Researcher: The target is a YbjN domain-containing protein from Pseudomonas, possibly just one domain of it. Its site is a set of strands with flanking loops and helices, and the binder is a nanobody, numbered sequentially along its chain.

Target: MSIKKKKFRSLLASLNYDIDEVEDGVIYFKSENFIYRLIFEGGNNGFVGFGFSVAIDEVDNNVGQQEVERYINSTYKIMKCFYDDAGLVLSCEGFAINDEEFIRLAKFSVASMSYAYAELCEKFPSAV

Starting nanobody: QVQLVESGGGLVQAGGSLTLSCVASGRTTGVAVMGWFRQAPGKEREFVAAILWSVGITNYADSVKGRFTISRDDAKNTVYLQMNSLKPEETAVYYCAANKVWRLPTSDEGIDYWGQGTQVTVSS

This is the structural model for those sequences.
């Protein structure tokens, strides 16, 4: 396990997130039974991304997408929303060059994605 | 839009083993998590095990940890529950369940799809 991966794993654990599966450049973790991912590139550029997904079959994956994307992308800070072949993706990305910045970004990202998902279930139930 | 069909239930002696299967069909690309619940006579339906399809992350109820294993076969759209060291109190109807969201359930609330159930009977 790389030094960077070991550090991020430790920081996520310190926030009481349960670490599940670890791959090169990706750490999967749980908060309140929801599964998130931390995506980090190699090197020391400090750029990280937090992700959350909802599976949507390919027939339904073209219904209401633009409205959901517009709503989330215009309403939430540091979050982007898009649909890929597998469904809805929420992503919070940023720079975190030290532990304190990482912890702040992780907490904000998880809270924001959790809140956004709940809001989408209420406002756009057919799109999630 | 997703149909779940369980199989593999039956009668087994206490201490024995049994493997349940659940085949998903229909719009299966809309499924992120599959799992198992069970309901014993006169009791509420309870969580047993779940797996995140794309990555293989699992969760188990405390009562079955170390004895039950959930796994998947991507090619067959099938999830398996290997049950070892079965106890008489694990007699129940076992239900396959599936969700769209990346969430491992802990209760039967908010489940998107259910199977019809398969009976498991553990005799003493």
């Amino acid at each position: 396990m790389s030094i960077k991966k070991k550090k991020f794993r430790s920081l996520l654990a310190s926030l009481n997130y349960d670490i599940d599966e670890v791959e090169d450049g990706v750490i999967y973790f749980k908060s309140e039974n929801f599964i998130y991912r931390l995506i980090f590139e190699g090197g020391n550029n400090g750029f990280v991304g937090f992700g959350f997904s909802v599976a949507i079959d390919e027939v339904d994956n073209n219904v209401g997408q633009q409205e959901v994307e517009r709503y989330i992308n215009s309403t939430y800070k540091i979050m982007k929303c898009f649909y890929d072949d597998a469904g809805l993706v929420l992503s919070c990305e940023g720079f975190a060059i030290n532990d304190e910045e990482f912890i702040r970004l992780a907490k904000f990202s998880v809270a924001s994605m959790s809140y956004a998902y709940a809001e989408l279930c209420e406002k756009f139930p057919s799109a999630v | 839009q997703v149909q779940l069909v369980e199989s593999g239930g039956g009668l087994v002696q206490a201490g024995g083993s049994l493997t349940l299967s659940c085949v998903a069909s229909g719009r299966t690309t809309g499924v992120a998590v599959m799992g198992w619940f069970r309901q014993a006579p006169g009791k509420e339906r309870e969580f047993v095990a779940a797996i995140l399809w794309s990555v293989g992350i699992t969760n188990y109820a405390d009562s079955v940890k170390g004895r039950f294993t959930i796994s998947r076969d991507d090619a067959k759209n099938t999830v398996y529950l290997q049950m070892n060291s079965l106890k008489p109190e694990e007699t129940a109807v076992y239900y396959c369940a599936a969700n769209k969201v990346w969430r491992l359930p802990t209760s039967d609330e908010g489940i998107d799809y259910w199977g019809q159930g398969t009976q498991v009977t553990v005799s003493s």

Modeller: Every structure and outcome here is computed, not measured. Each round is compared with the incumbent, the best design so far.

Researcher: The first round makes G30Y, V55L and V101L in the binder. What do the old residues touch?

Modeller: Gly30 grazes the target's Ala55, Ile56 and Asp57, Val55 rests on its Tyr28, and Val101 sits among its Phe34, Phe52, Val54 and Tyr117. The result is a large predicted loss, with no reliable binding pose. All three side chains grow, so crowding is plausible, but no single edit can be blamed.

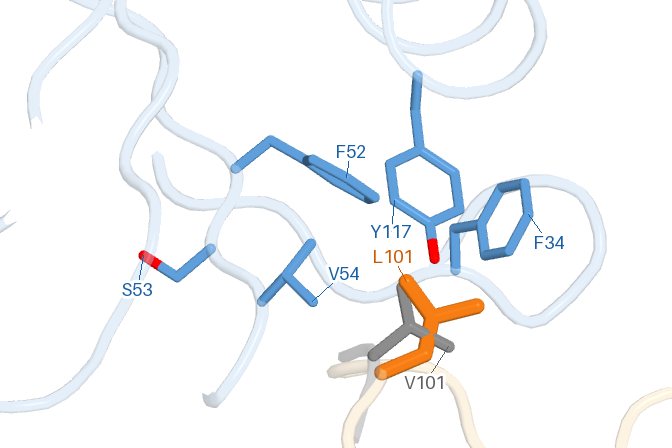
V101L beside target Phe34, Phe52, Val54 and Tyr117, with the old side chain gray, the new one orange and the target's residues blue. Throughout, dashed lines are the polar contacts of just the one model drawn; a bond that most other predictions lack is treated as absent in the text.

Researcher: What about L104Q, in CDR3?

Modeller: Leu104 lies against the target's Lys30 and Ile35, with a backbone hydrogen bond to its Asn33. Glutamine brings a large predicted loss and cannot be placed dependably. Its polar amide probably makes a poor cover for Ile35 and the hydrocarbon stem of Lys30.

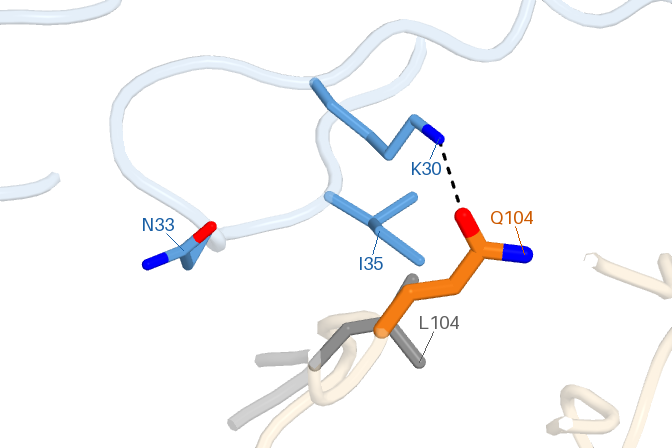
L104Q with target Lys30, Asn33 and Ile35.

Researcher: And W53V, in CDR2?

Modeller: Trp53 has no lasting contact with the target. The edit is a predicted gain and enters the incumbent. Valine has no lasting contact either, so the interface offers no explanation.

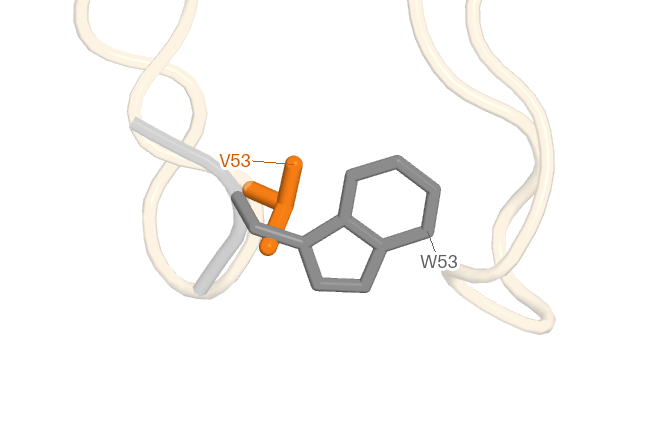
W53V, with no target residue near enough to draw.

Researcher: How does T29E fare in CDR1?

Modeller: Thr29 now leans on the target's Asp57. A predicted loss follows. Glutamate only brushes target Ala55, Ile56, Asp57 and Ala86, and its negative charge is probably unwelcome near Asp57 and Glu58.

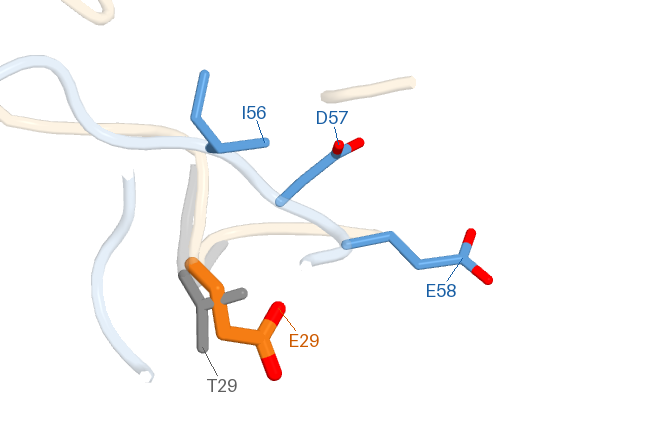
T29E with target Ile56, Asp57 and Glu58.

Researcher: Next come G30A and V31S together.

Modeller: Gly30 skims the target's Ala55 to Asp57, and Val31 just reaches Ala55. The pair gives a predicted loss. Ala30 presses on Asp57, while Ser31 stays marginal. Binder Arg27 trades target Val59 for a salt bridge with Glu58, and binder Thr29 leaves Asp57, suggesting that CDR1 settles less favorably.

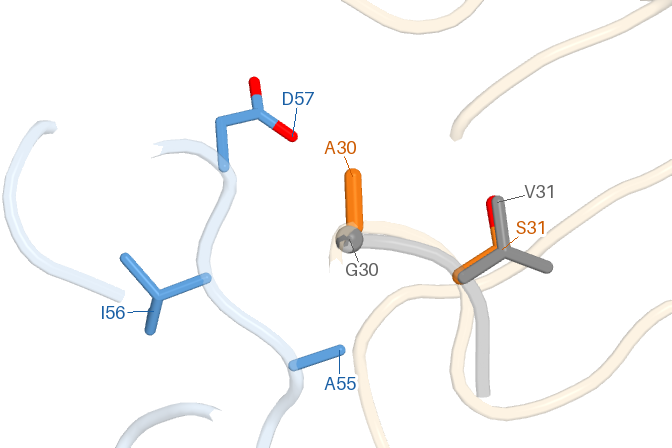
G30A and V31S with target Ala55, Ile56 and Asp57.

Researcher: And G30A alone?

Modeller: From the same light glycine contacts, it too is a predicted loss, so V31S is not needed for a setback. Again Ala30 meets target Asp57 and binder Thr29 lets go. The methyl may displace a useful neighbor while offering the aspartate no hydrogen bond.

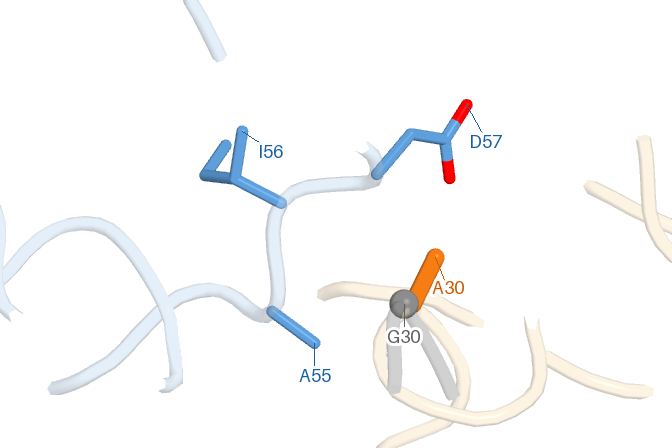
G30A with target Ala55, Ile56 and Asp57.

Researcher: What happens with R27D?

Modeller: Arg27, in CDR1, lies along the target's Asp57 and Val59. The predicted loss is large, and the complex becomes uncertain. Swapping a long positive side chain for a short negative one likely turns attraction to this acidic patch into repulsion.

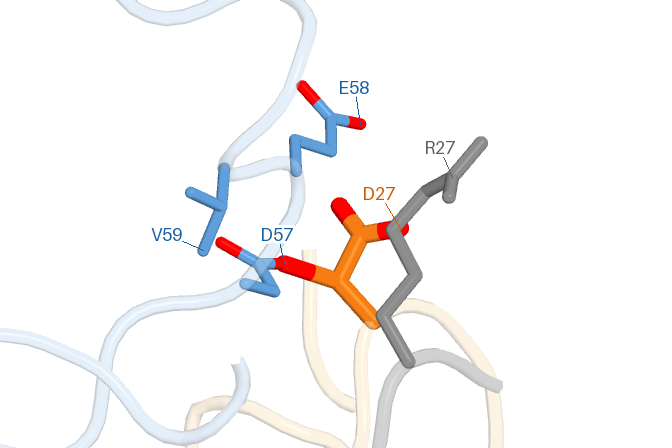
R27D with target Asp57, Glu58 and Val59.

Researcher: Then R27K with T29S?

Modeller: Both old residues touch the target's Asp57, and Arg27 also reaches Val59. The prediction is essentially unchanged, so the incumbent stays. Lys27 contacts Asp57 and forms a salt bridge with Glu58, while Ser29 hydrogen-bonds to the Asp57 backbone. Keeping a positive charge and a small hydroxyl seems sufficient.

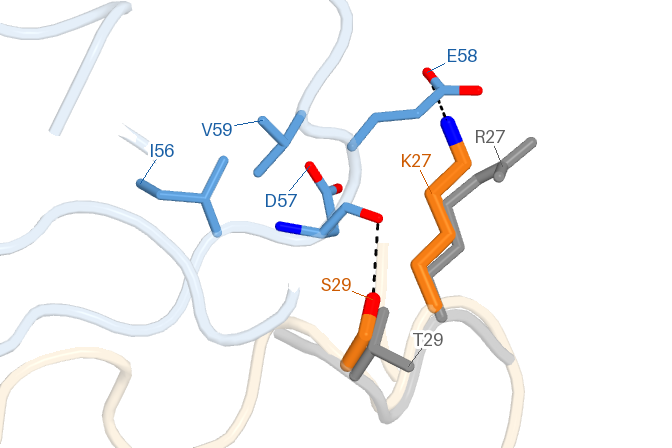
R27K and T29S with target Ile56, Asp57, Glu58 and Val59.

Researcher: What of G30S, R103M and L104F?

Modeller: Gly30 lightly touches the target's Ala55 to Asp57, Arg103 rests on its Asn33 and Phe34, and Leu104 covers its Ile35 while bonding to the Asn33 backbone. Together they yield a predicted gain, and all are kept. Ser30 hydrogen-bonds to the Asp57 backbone, which alanine's side chain cannot do. Met103 retains the arginine's partners, Phe104 keeps the leucine's and adds Lys30, and binder Trp102 picks up target Phe52. The new hydrogen bond or fuller hydrophobic coverage could be responsible, but the edits cannot be separated.

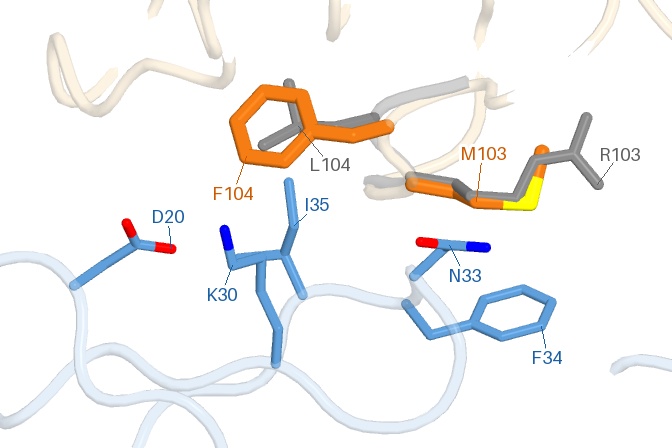
R103M and L104F with target Lys30, Asn33, Phe34 and Ile35.

Researcher: Now I57H, T58D and W102N.

Modeller: In CDR2, Ile57 contacts the target's Asp20 and Tyr28, and Thr58 grazes its Asp20 and Lys30. Trp102 spans target Tyr28, Ile35, Arg37, Phe52 and Ser53, with backbone hydrogen bonds to Ile35 and Ser53. This round suffers a large predicted loss, leaving no trustworthy pose. Removing the broad indole ring is the obvious suspect, though the CDR2 edits may contribute, including an acid placed near Asp20.

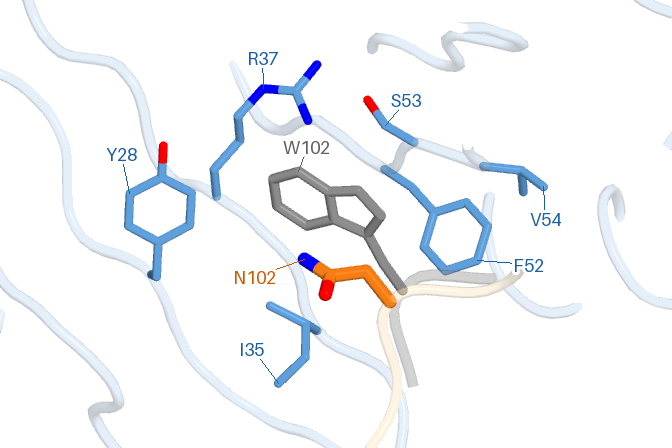
W102N with target Tyr28, Ile35, Arg37, Phe52 and Ser53.

Researcher: What does N99I do in CDR3?

Modeller: Asn99 makes no persistent target contact. Isoleucine earns a predicted gain and is carried forward. It makes none either, but the binder's neighboring Lys100 now touches target Val54. The branched side chain may help shape the loop, an indirect effect the contacts cannot confirm.

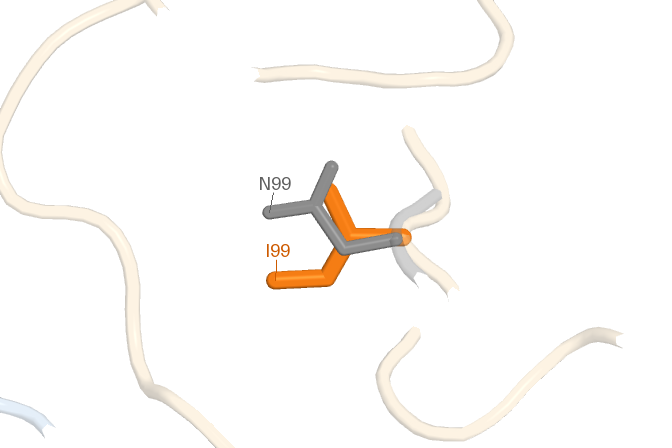
N99I, with no target residue within drawing range.

Researcher: And K100G with D112N?

Modeller: Lys100 contacts the target's Val54 and Ala55, pairs backbones with Ala55, and hydrogen-bonds to the backbone of its Val128. Asp112, also in CDR3, has no steady partner on the target. The outcome is a predicted gain, and both join the incumbent. Gly100 retains only the Ala55 backbone bond, Asn112 stays clear, and binder Val101 regains contact with Val54. Perhaps glycine lets the loop seat better, or removing an acid helps near an acidic target. Neither edit is isolated.

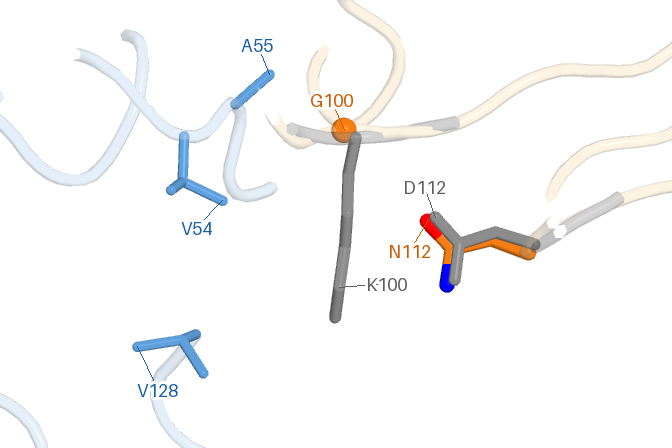
K100G and D112N with target Val54, Ala55 and Val128.

Researcher: How about L52E, T58V and G100D?

Modeller: The binder's Leu52 sits on target Ile35, Thr58 brushes target Lys30, and Gly100 bonds to the target's Ala55 backbone. Here the predicted loss is large, with no settled pose. Glutamate would put charge against hydrophobic Ile35, and aspartate might disturb the backbone pairing, but any of the edits could be at fault.

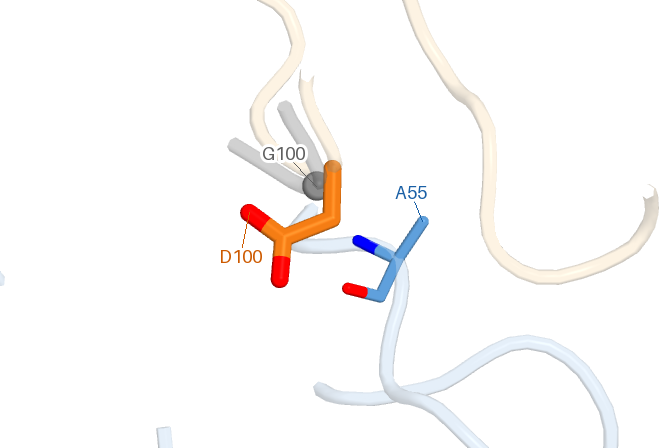
G100D with target Ala55.

Researcher: What comes of T106E?

Modeller: Thr106, in CDR3, only just reaches the target's Asn33. The prediction holds level, and the edit is dropped. Glutamate lies against Asn33 and hydrogen-bonds to it, but a bond at the rim may merely replace one with water.

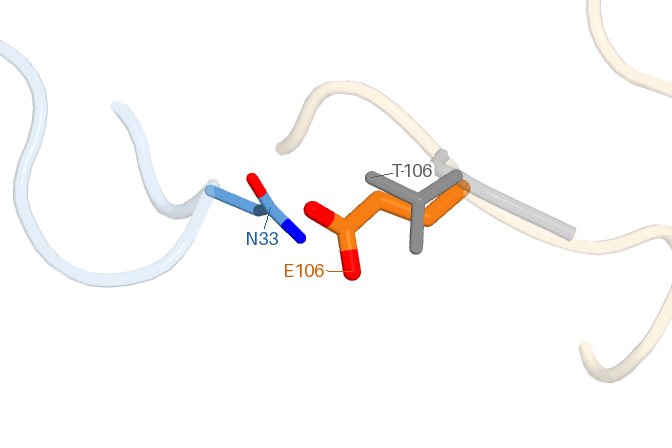
T106E with target Asn33.

Researcher: And V101N?

Modeller: Val101 nestles against the target's Phe52, Val54 and Tyr117. Asparagine causes a large predicted loss. It keeps Val54 and Tyr117, even hydrogen-bonding to the tyrosine, but loses Phe52, while binder Trp102 loses target Arg37. The bond probably cannot repay the cost of burying an amide in a hydrophobic hollow.

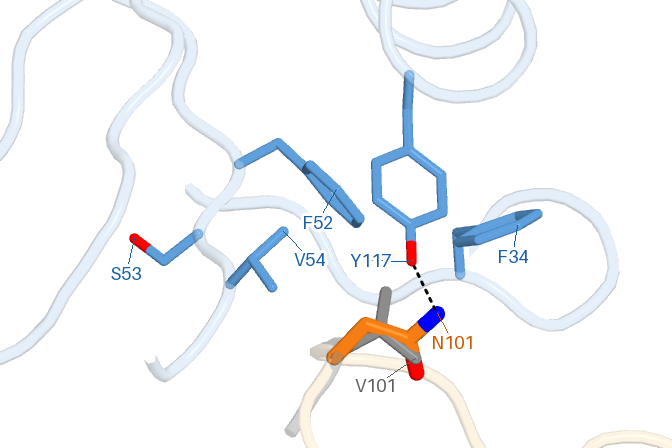
V101N with target Phe34, Phe52, Val54 and Tyr117.

Researcher: Which design is best overall?

Modeller: The incumbent carrying G30S, W53V, N99I, K100G, R103M, L104F and D112N. It shows a large predicted gain over the start, with a confidently modelled interface.

Final nanobody: QVQLVESGGGLVQAGGSLTLSCVASGRTTSVAVMGWFRQAPGKEREFVAAILVSVGITNYADSVKGRFTISRDDAKNTVYLQMNSLKPEETAVYYCAAIGVWMFPTSDEGINYWGQGTQVTVSS

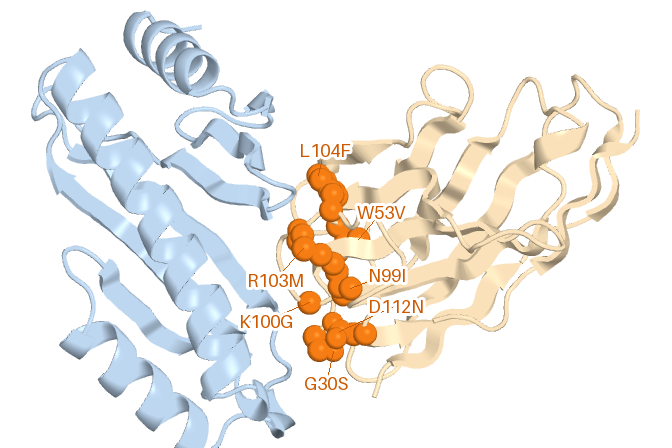
The final complex, with the target pale blue, the binder pale orange and side chains that differ from the start as orange spheres.

Researcher: So what does this target want from a binder?

Modeller: The predictions favor a hydrophobic CDR3 whose backbone pairs with the target's Ala55, Ser53, Ile35 and Asn33 through binder positions 100, 102 and 104. Position 101 suits a compact nonpolar side chain against target Phe52, Val54 and Tyr117, and 104 suits leucine or phenylalanine over Ile35. The best design also keeps broad Trp102, with Gly100 and Met103, though none was tested alone.

In CDR1, they favor a positive charge at 27 and a small hydroxyl at 29, facing the target's Asp57 and Glu58. Position 30 accepts glycine or, alongside other edits, serine. CDR2 retains nonpolar Leu52, Val55 and Ile57, and away from the contacts, Val53 and Ile99 are favored.

The predictions argue against acids at binder positions 27 and 29, alanine at 30, and polar amides at 101 and 104, even where an amide adds a hydrogen bond.